The target is a protein-disulfide isomerase from Streptomyces.

Target sequence: MSDSTAAQTEGRPVLDIWYELQCPDCRTALDDVHTLRARYGDRLELRLRHFPLAKHKHAFAAAQAAEEAAAQGQGWSYVEAVLDRVGELERGGEALLVEIARGLGLDADEFETALIDGRHILIVDADQAEGKAIGVTGTPTYVIDGERLDGGRSQDGLRERIEAVVDRLLG

Starting nanobody, numbered sequentially along the chain: QLQLVESGGGLVQAGGSLRLSCTASGSYDAMGWFRQGPGKEREFVAYITVVDGSTYYADSVKGRFTISRDNAKNTLYLQMNSLKSEDTAVYYCAAETGLTPGRFDVWGKGTRVTVSS

A model of the two together, with the target as the first chain:
């Protein structure tokens, strides 16, 4: 009998994290990412997947900003910097996104151009469409081995549930 | 494009110490060291994150190797103490630059470390 595969293929497990940068709960997810990296090191791959919520005015622009920061070499650092200031984003908008890029030493002129010229729209759209297709409805949502994990009303216990799945997959 | 240049490899006696350096030409989210011994697959050694300086080590090197950064020189170090013959490998510096923590997408050319008994 040829076996059908889980979401994991040969190699280490992959945890997809569906997130967006105007979501305060995604700031909490940062702590989980740090904890999972500390525990699993290179035995677990973490992938940030864009899921800008329509109710958040600047979430789509912020997703494009994260892609530009990655293109300039500091994708993860940019995500953390924006989420550390998540409460400011509604009022600060795109100006805040560029200010944060400048603070990290990124090329702010190129960054500002990237928010206008649509170079990252397709990547963000593709992530959002895939998230919708697999049942993501809010952020943060974790997906590993075909299993969707979210906190519902609370983030308490979510990391432990993720760790249980990872431990099972690592054997 | 980000360039990584390793240095500091060489021949050392078992029990000895060696310090590797990796100079980066640009920005990154994390840097680390990997190694590939004769006839073996490349394996993780250590990495350090930019955002908070957190360090992570492979079990085989914990307590013997120390990773650190000098931000002013944009240089990553690997201090290797109590070296053993099984530490013989080409050591590669690598960096994370994208939205996939744990995936190193830029690599140096490597520096050779040989530990003799």
């Amino acid at each position: 009998m040829s076996d059908s595969t889980a979401a994991q293929t040969e190699g280490r497990p992959v945890l997809d994290i569906w997130y967006e940068l105007q979501c305060p709960d995604c700031r909490t997810a940062l702590d989980d990412v740090h904890t999972l990296r500390a525990r699993y090191g290179d035995r677990l791959e973490l992938r940030l997947r864009h899921f800008p919520l329509a109710k958040h005015k600047h979430a789509f622009a912020a997703a494009q900003a994260a892609e530009e920061a990655a293109a300039q070499g500091q994708g993860w650092s940019y995500v953390e910097a924006v989420l550390d200031r998540v409460g400011e984003l509604e009022r600060g908008g795109e100006a805040l996104l560029v200010e944060i890029a400048r603070g990290l030493g990124l090329d702010a002129d190129e960054f500002e151009t990237a928010l206008i010229d649509g170079r990252h729209i397709l990547i963000v759209d593709a992530d959002q469409a895939e998230g919708k297709a697999i049942g993501v409805t809010g952020t943060p949502t974790y997906v590993i081995d075909g299993e969707r994990l979210d906190g519902g009303r609370s983030q308490d216990g979510l990391r432990e549930r993720i760790e249980a799945v990872v431990d099972r997959l690592l054997g | 494009q980000l360039q990584l240049v390793e240095s500091g490899g060489g021949l050392v006696q078992a029990g000895g110490s060696l310090r590797l350096s990796c100079t980066a030409s640009g920005s990154y989210d994390a840097m680390g060291w990997f190694r590939q011994g004769p006839g073996k697959e490349r394996e993780f050694v250590a990495y350090i994150t930019v955002v908070d300086g957190s360090t992570y080590y492979a079990d085989s090197v914990k307590g013997r190797f120390t990773i650190s950064r000098d931000n002013a020189k944009n240089t990553l170090y690997l201090q290797m103490n109590s070296l053993k013959s099984e530490d013989t490998a080409v050591y590669y510096c690598a960096a994370e630059t994208g939205l996939t923590p744990g995936r190193f997408d830029v690599w140096g050319k490597g520096t050779r470390v040989t530990v003799s008994s």

All structures and outcomes here are computed predictions, and none has been tested by experiment.

Does Tyr56Leu reduce how well the binder holds the target? Yes, the predicted hold is reduced. Binder Tyr56 only grazes target His34 and Ala38, yet the leucine variant has no reliable pose, a result those light contacts do not explain. The starting design remains the template, the best design so far.

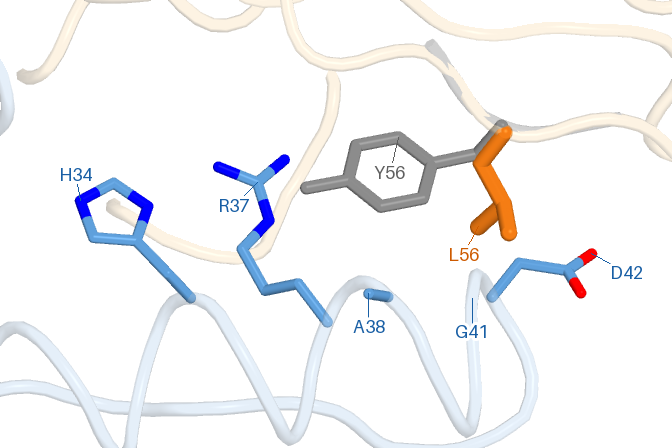
Tyr56Leu near target His34 and Ala38, with the old side chain gray, the new one orange and target residues blue. These views use one predicted model apiece and draw its polar contacts as dashes; the text goes by what most predictions agree on, which may be fewer bonds.

Is binding impaired by Pro101Ser? Not at all; predicted binding is enhanced. Serine keeps proline's contacts with target Arg37, Leu46 and Trp76, adding a hydrogen bond to Arg37 and a backbone hydrogen bond with Leu46. The backbone NH that proline lacks probably allows this pairing. Although binder Tyr47 loses its bond to Arg37, this variant becomes the template.

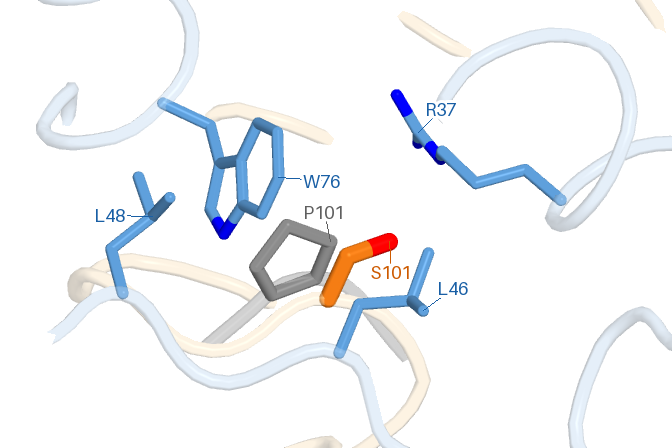
Pro101Ser with target Arg37, Leu46 and Trp76.

Is the variant with Asp29Ser and Gly98Trp a stronger or weaker binder than the template? Much weaker, by prediction. Binder Asp29 hydrogen-bonds to the target backbone at Gly75, Trp76 and Ser77, while Gly98 pairs with the backbone of Trp76. The variant cannot be placed confidently, perhaps because serine is too short or tryptophan too bulky.

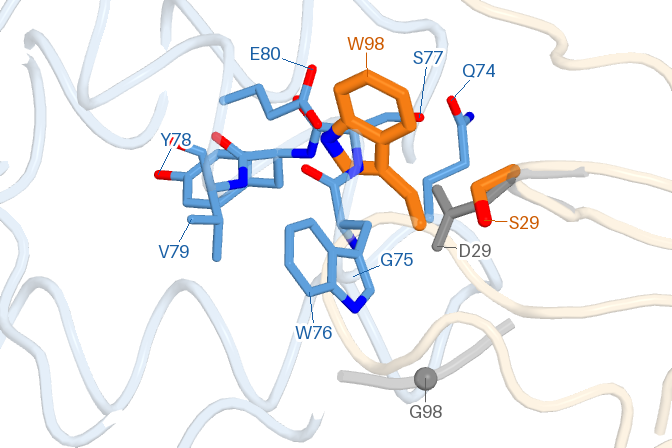
Asp29Ser and Gly98Trp with target Gly75, Trp76 and Ser77.

How would you rate Thr100Tyr with Gly102His: helps, hurts or neutral? It hurts predicted binding badly. Binder Thr100 rests against target Arg47, and Gly102 skims target Arg12, Gly41, Asp42 and Leu44. No convincing pose remains, and either new ring could be responsible.

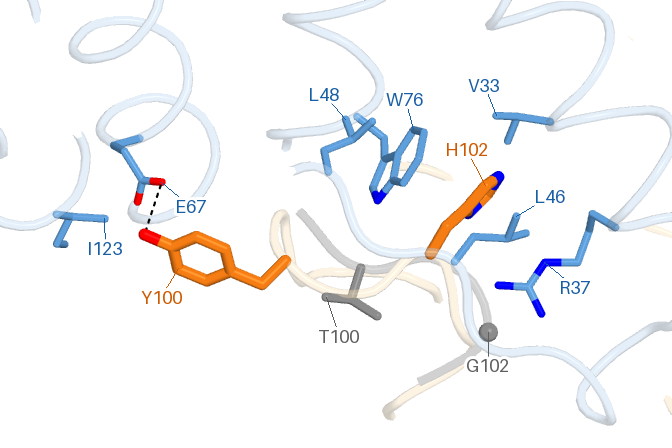
Thr100Tyr and Gly102His with target Arg37, Leu46 and Trp76.

Would you expect Thr100Arg with Ser101Ile to destabilise the complex? No, the modelled complex is stabilised. Arg100 forms a salt bridge with target Glu45, despite lying near the positive Arg47. Ile101 gives up serine's hydrogen bond to target Arg37, but keeps the Leu46 backbone pairing and reaches the hydrophobic Leu48. Either mutation may account for the gain, and both enter the template.

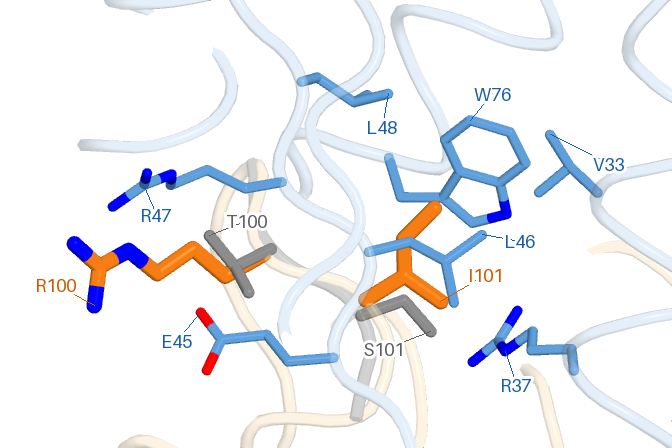
Thr100Arg and Ser101Ile with target Glu45, Leu46, Arg47 and Leu48.

Is it true that Leu99Ile with Arg103Asp leaves binding unaffected? No, predicted binding drops sharply. Binder Leu99 nestles against target Leu48, Ala66 and Gly75, while Arg103 forms salt bridges with target Asp3 and Glu45. The variant has no dependable pose. Isoleucine's branch near the backbone may fit poorly, or those acids may repel aspartate.

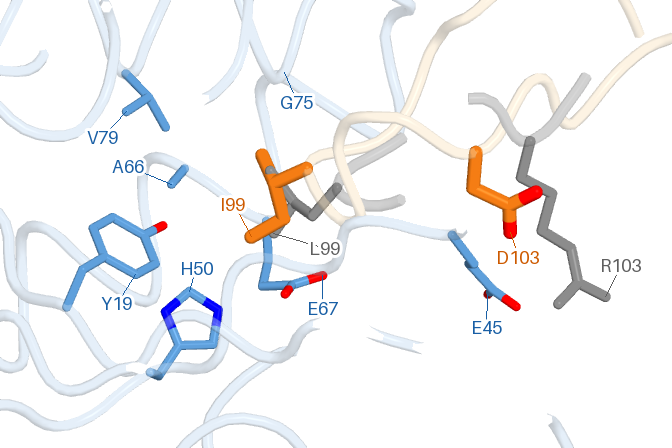
Leu99Ile and Arg103Asp with target Glu45, Ala66 and Gly75.

Does Ile101Tyr with Asp105Gln loosen the binder's hold? Yes, the predicted hold is looser. Tyr101 reaches target Val33 and hydrogen-bonds to Glu80 but loses Leu48, and binder Thr97 loses its backbone bond with target Gly75. Position 105 has little contact before or after, so the ring may be displacing the loop, though the pair leaves that unproven.

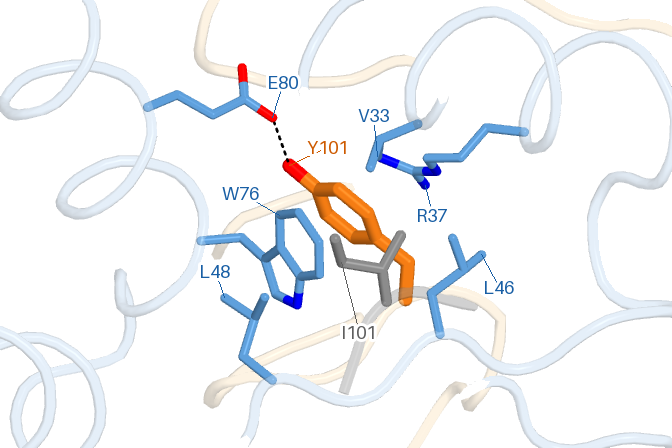
Ile101Tyr with target Val33, Leu48 and Glu80.

Is binding impaired by Ile101Phe with Gly102Trp? Yes, predicted binding is severely impaired. Binder Ile101 fits among target Arg37, Leu46, Leu48 and Trp76, and the Gly102 backbone hydrogen-bonds to target Arg12. The variant finds no trustworthy pose, possibly for lack of room for the rings.

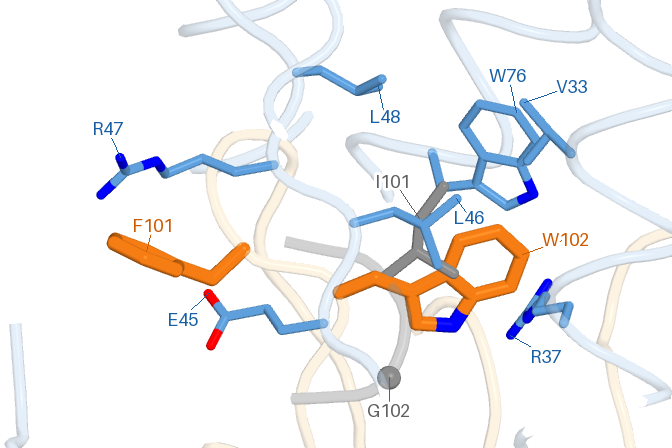
Ile101Phe and Gly102Trp with target Arg37, Leu46, Leu48 and Trp76.

Is the Thr97His variant stronger or weaker than the template? Its predicted binding is far weaker. Histidine still touches target Gly73, but threonine's backbone bond with target Gly75 disappears, as does the one between binder Asp29 and Gly73. A larger side chain seems to keep the two backbones from pairing.

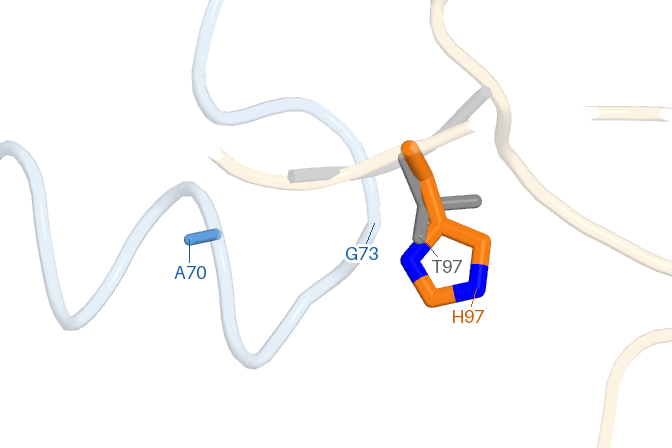
Thr97His with target Ala70 and Gly73.

Does Thr97Leu with Phe104Arg help, hurt or make no difference? It hurts greatly in the prediction. Binder Thr97 lies against the target turn at Gly73 and Gly75, whereas Phe104 only brushes target Gln8. The variant's placement is uncertain. Extra bulk at 97 is again plausible as a cause, but the new charge may matter too.

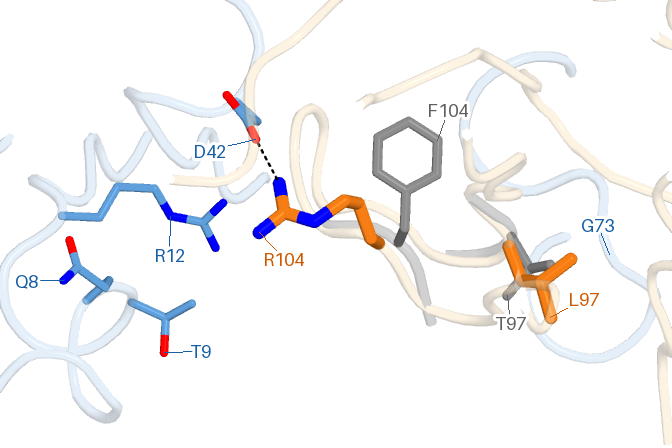
Thr97Leu and Phe104Arg with target Gln8, Arg12 and Gly73.

Would you expect Glu96Arg with Ile101Asn to destabilise the complex? Yes, the modelled complex is strongly destabilised. The salt bridge from binder Glu96 to target Arg37 is lost, along with Ile101's hydrophobic packing. The binder adopts a different pose, with Arg96 meeting target Leu122 and Asp125. Repulsion by Arg37 and the lost packing could each disfavor the original site.

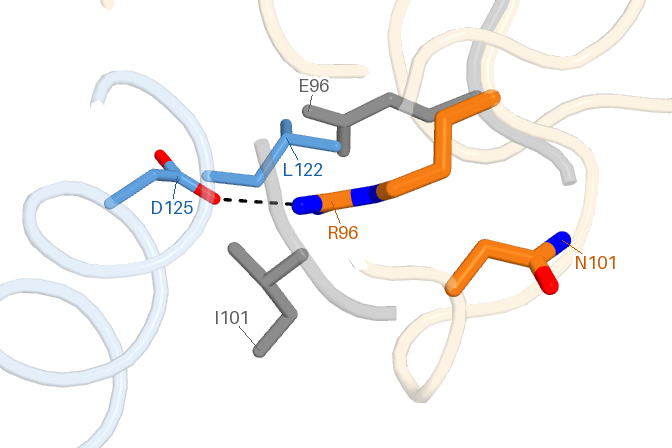
Glu96Arg and Ile101Asn with target Leu122 and Asp125.

Is it true that Arg100Lys with Gly102Tyr leaves binding unaffected? No, predicted binding falls steeply. In the template, Arg100 pairs with target Glu45 and Gly102 bonds to target Arg12; the variant has no clear pose. Since lysine keeps the charge, suspicion falls on replacing glycine, although that mutation is not tested alone.

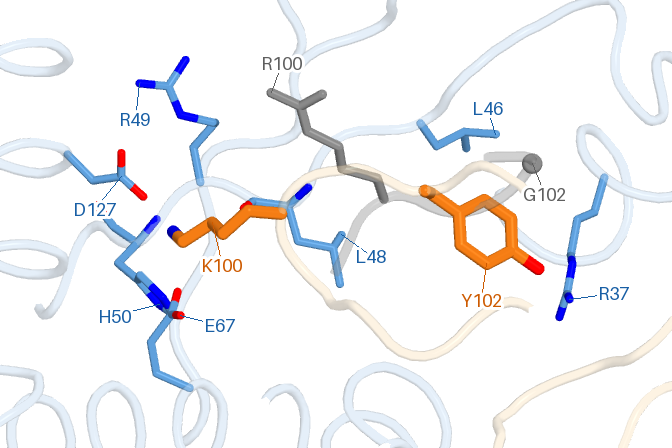
Arg100Lys and Gly102Tyr with target Arg37, Leu46 and Leu48.

Does Tyr56Val with Thr97Trp reduce the binder's hold? Yes, the predicted hold is greatly reduced. Val56 keeps tyrosine's contact with target Ala38, and Trp97 still touches target Gly73. However, binder positions 29, 97 and 98 lose their backbone bonds with target Gly73, Gly75 and Trp76, respectively. This echoes Thr97His and suggests crowding at 97.

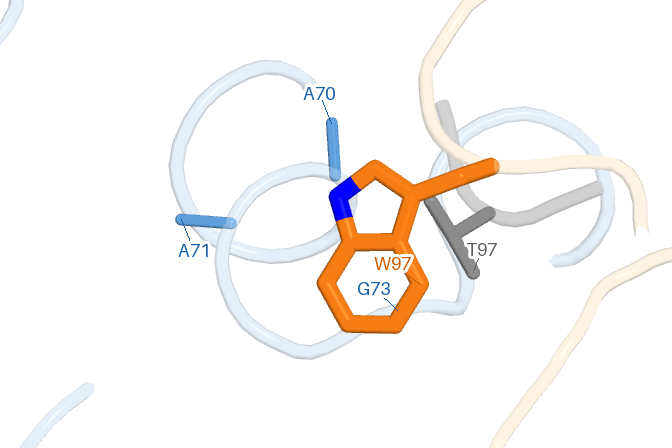
Thr97Trp with target Ala70, Ala71 and Gly73.

Is binding impaired by Arg103Asn with Phe104Thr? Yes, heavily, according to the prediction. Binder Arg103 lies against target Glu45 and pairs with its charge, while Phe104 hardly reaches target Gln8. No secure pose emerges, perhaps because the shorter side chains cover too little surface or support the loop less well.

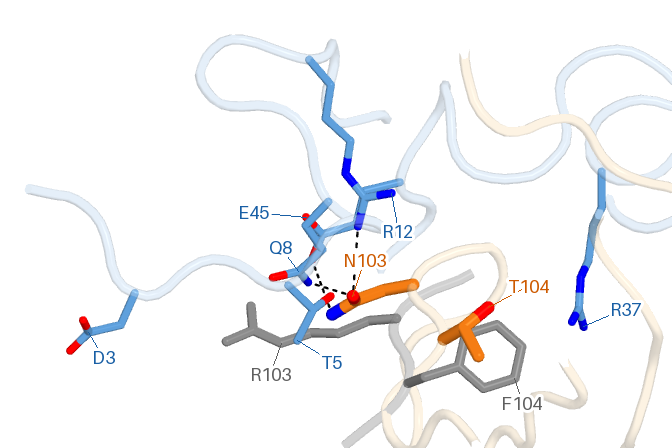
Arg103Asn and Phe104Thr with target Asp3, Gln8 and Glu45.

Is the variant with Ile101Arg and Gly102Ile stronger or weaker than the template? It is predicted to be much weaker. The pose shifts: Ile102 takes over Ile101's place against target Leu46, Leu48 and Trp76, while Arg101 moves to target Glu45 and Arg47. Binder Asp29 and Thr97 lose contacts with target Gly73. The hydrophobic patch appears to prefer isoleucine, even at the cost of a slipped loop.

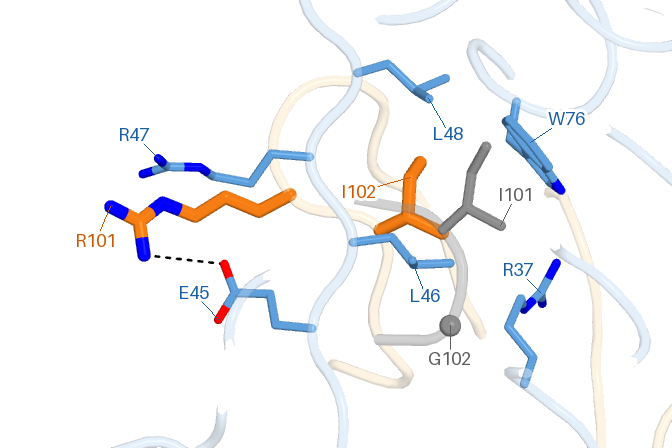
Ile101Arg and Gly102Ile with target Glu45, Leu46, Leu48 and Trp76.

How would you rate Tyr47Met with Val51Tyr: helps, hurts or neutral? It helps predicted binding. Where Val51 touches only target Ser77, Tyr51 extends along that helix to Glu80, Ala81 and Asp84, hydrogen-bonding to the last. Met47 gives up a hydrogen bond and most contact with target Arg37. The broader helix contact may outweigh that loss, and both mutations join the template.

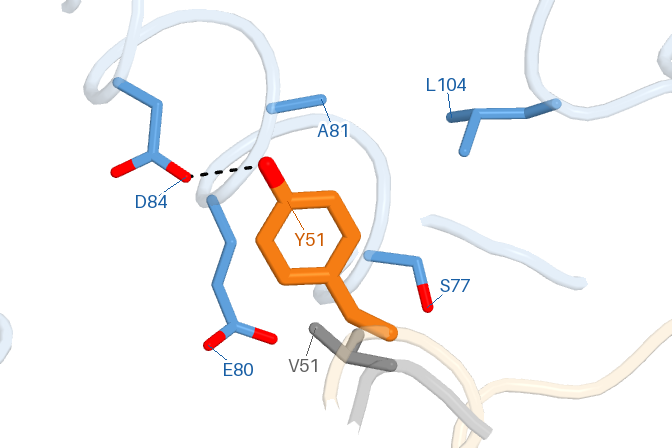
Val51Tyr with target Ser77, Glu80, Ala81 and Asp84.

Would you expect Asp52Arg with Arg103Tyr to destabilise the complex? No, the modelled complex is stabilised. Binder Asp52 puts a negative charge beside target Glu80, whereas Arg52 forms salt bridges with Glu80 and Asp84, despite target Arg27 nearby. Tyr103 loses arginine's hydrogen bond to target Gln8 but stays against Glu45. Better charge matching is a likely explanation, though neither mutation is isolated, and both are kept.

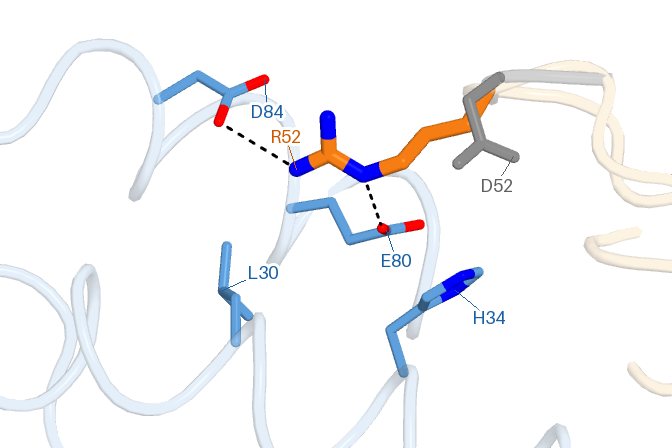
Asp52Arg with target Glu80 and Asp84.

This last variant is the best overall and is predicted to bind far better than the start. It carries Tyr47Met, Val51Tyr, Asp52Arg, Thr100Arg, Pro101Ile and Arg103Tyr.

Final sequence: QLQLVESGGGLVQAGGSLRLSCTASGSYDAMGWFRQGPGKEREFVAMITVYRGSTYYADSVKGRFTISRDNAKNTLYLQMNSLKSEDTAVYYCAAETGLRIGYFDVWGKGTRVTVSS

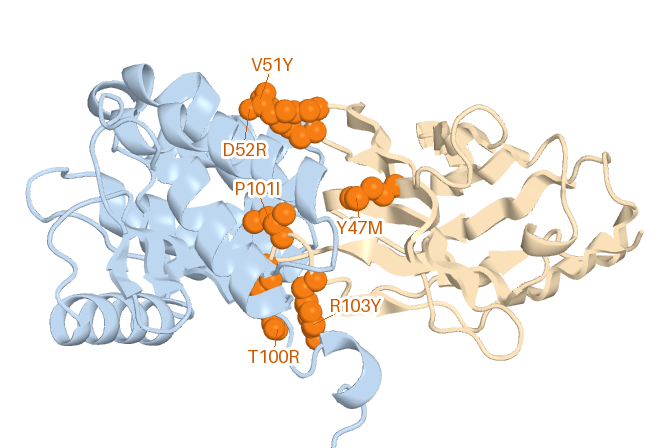
The final complex, with the target pale blue, the binder pale orange and side chains that differ from the start as orange spheres.

Against this target, the predictions favor a binder whose residues 97 to 101 pair backbone to backbone with target Gln74 to Trp76, Leu46 and Leu48, supported by hydrogen bonds from binder Asp29. Within that binder loop, they favor a compact threonine at 97, glycine at 98 and 102, and aliphatic side chains at 99 and 101 for the patch around target Leu48.

Around this core, they favor complementary charges: binder Glu96 opposite target Arg37, Arg100 opposite Glu45, and Arg52 opposite Glu80 and Asp84. Tyrosines at binder positions 51 and 56 lie against the target's helices, and position 103 accepts arginine or tyrosine against target Glu45.

The clearest things to avoid are proline at 101, histidine or similar bulk at 97, and leucine at 56. On the less certain evidence of paired mutations, the predictions also disfavor large replacements for either glycine, an aromatic ring, asparagine or arginine at 101, a positive charge at 96, and short polar or acidic side chains at 103.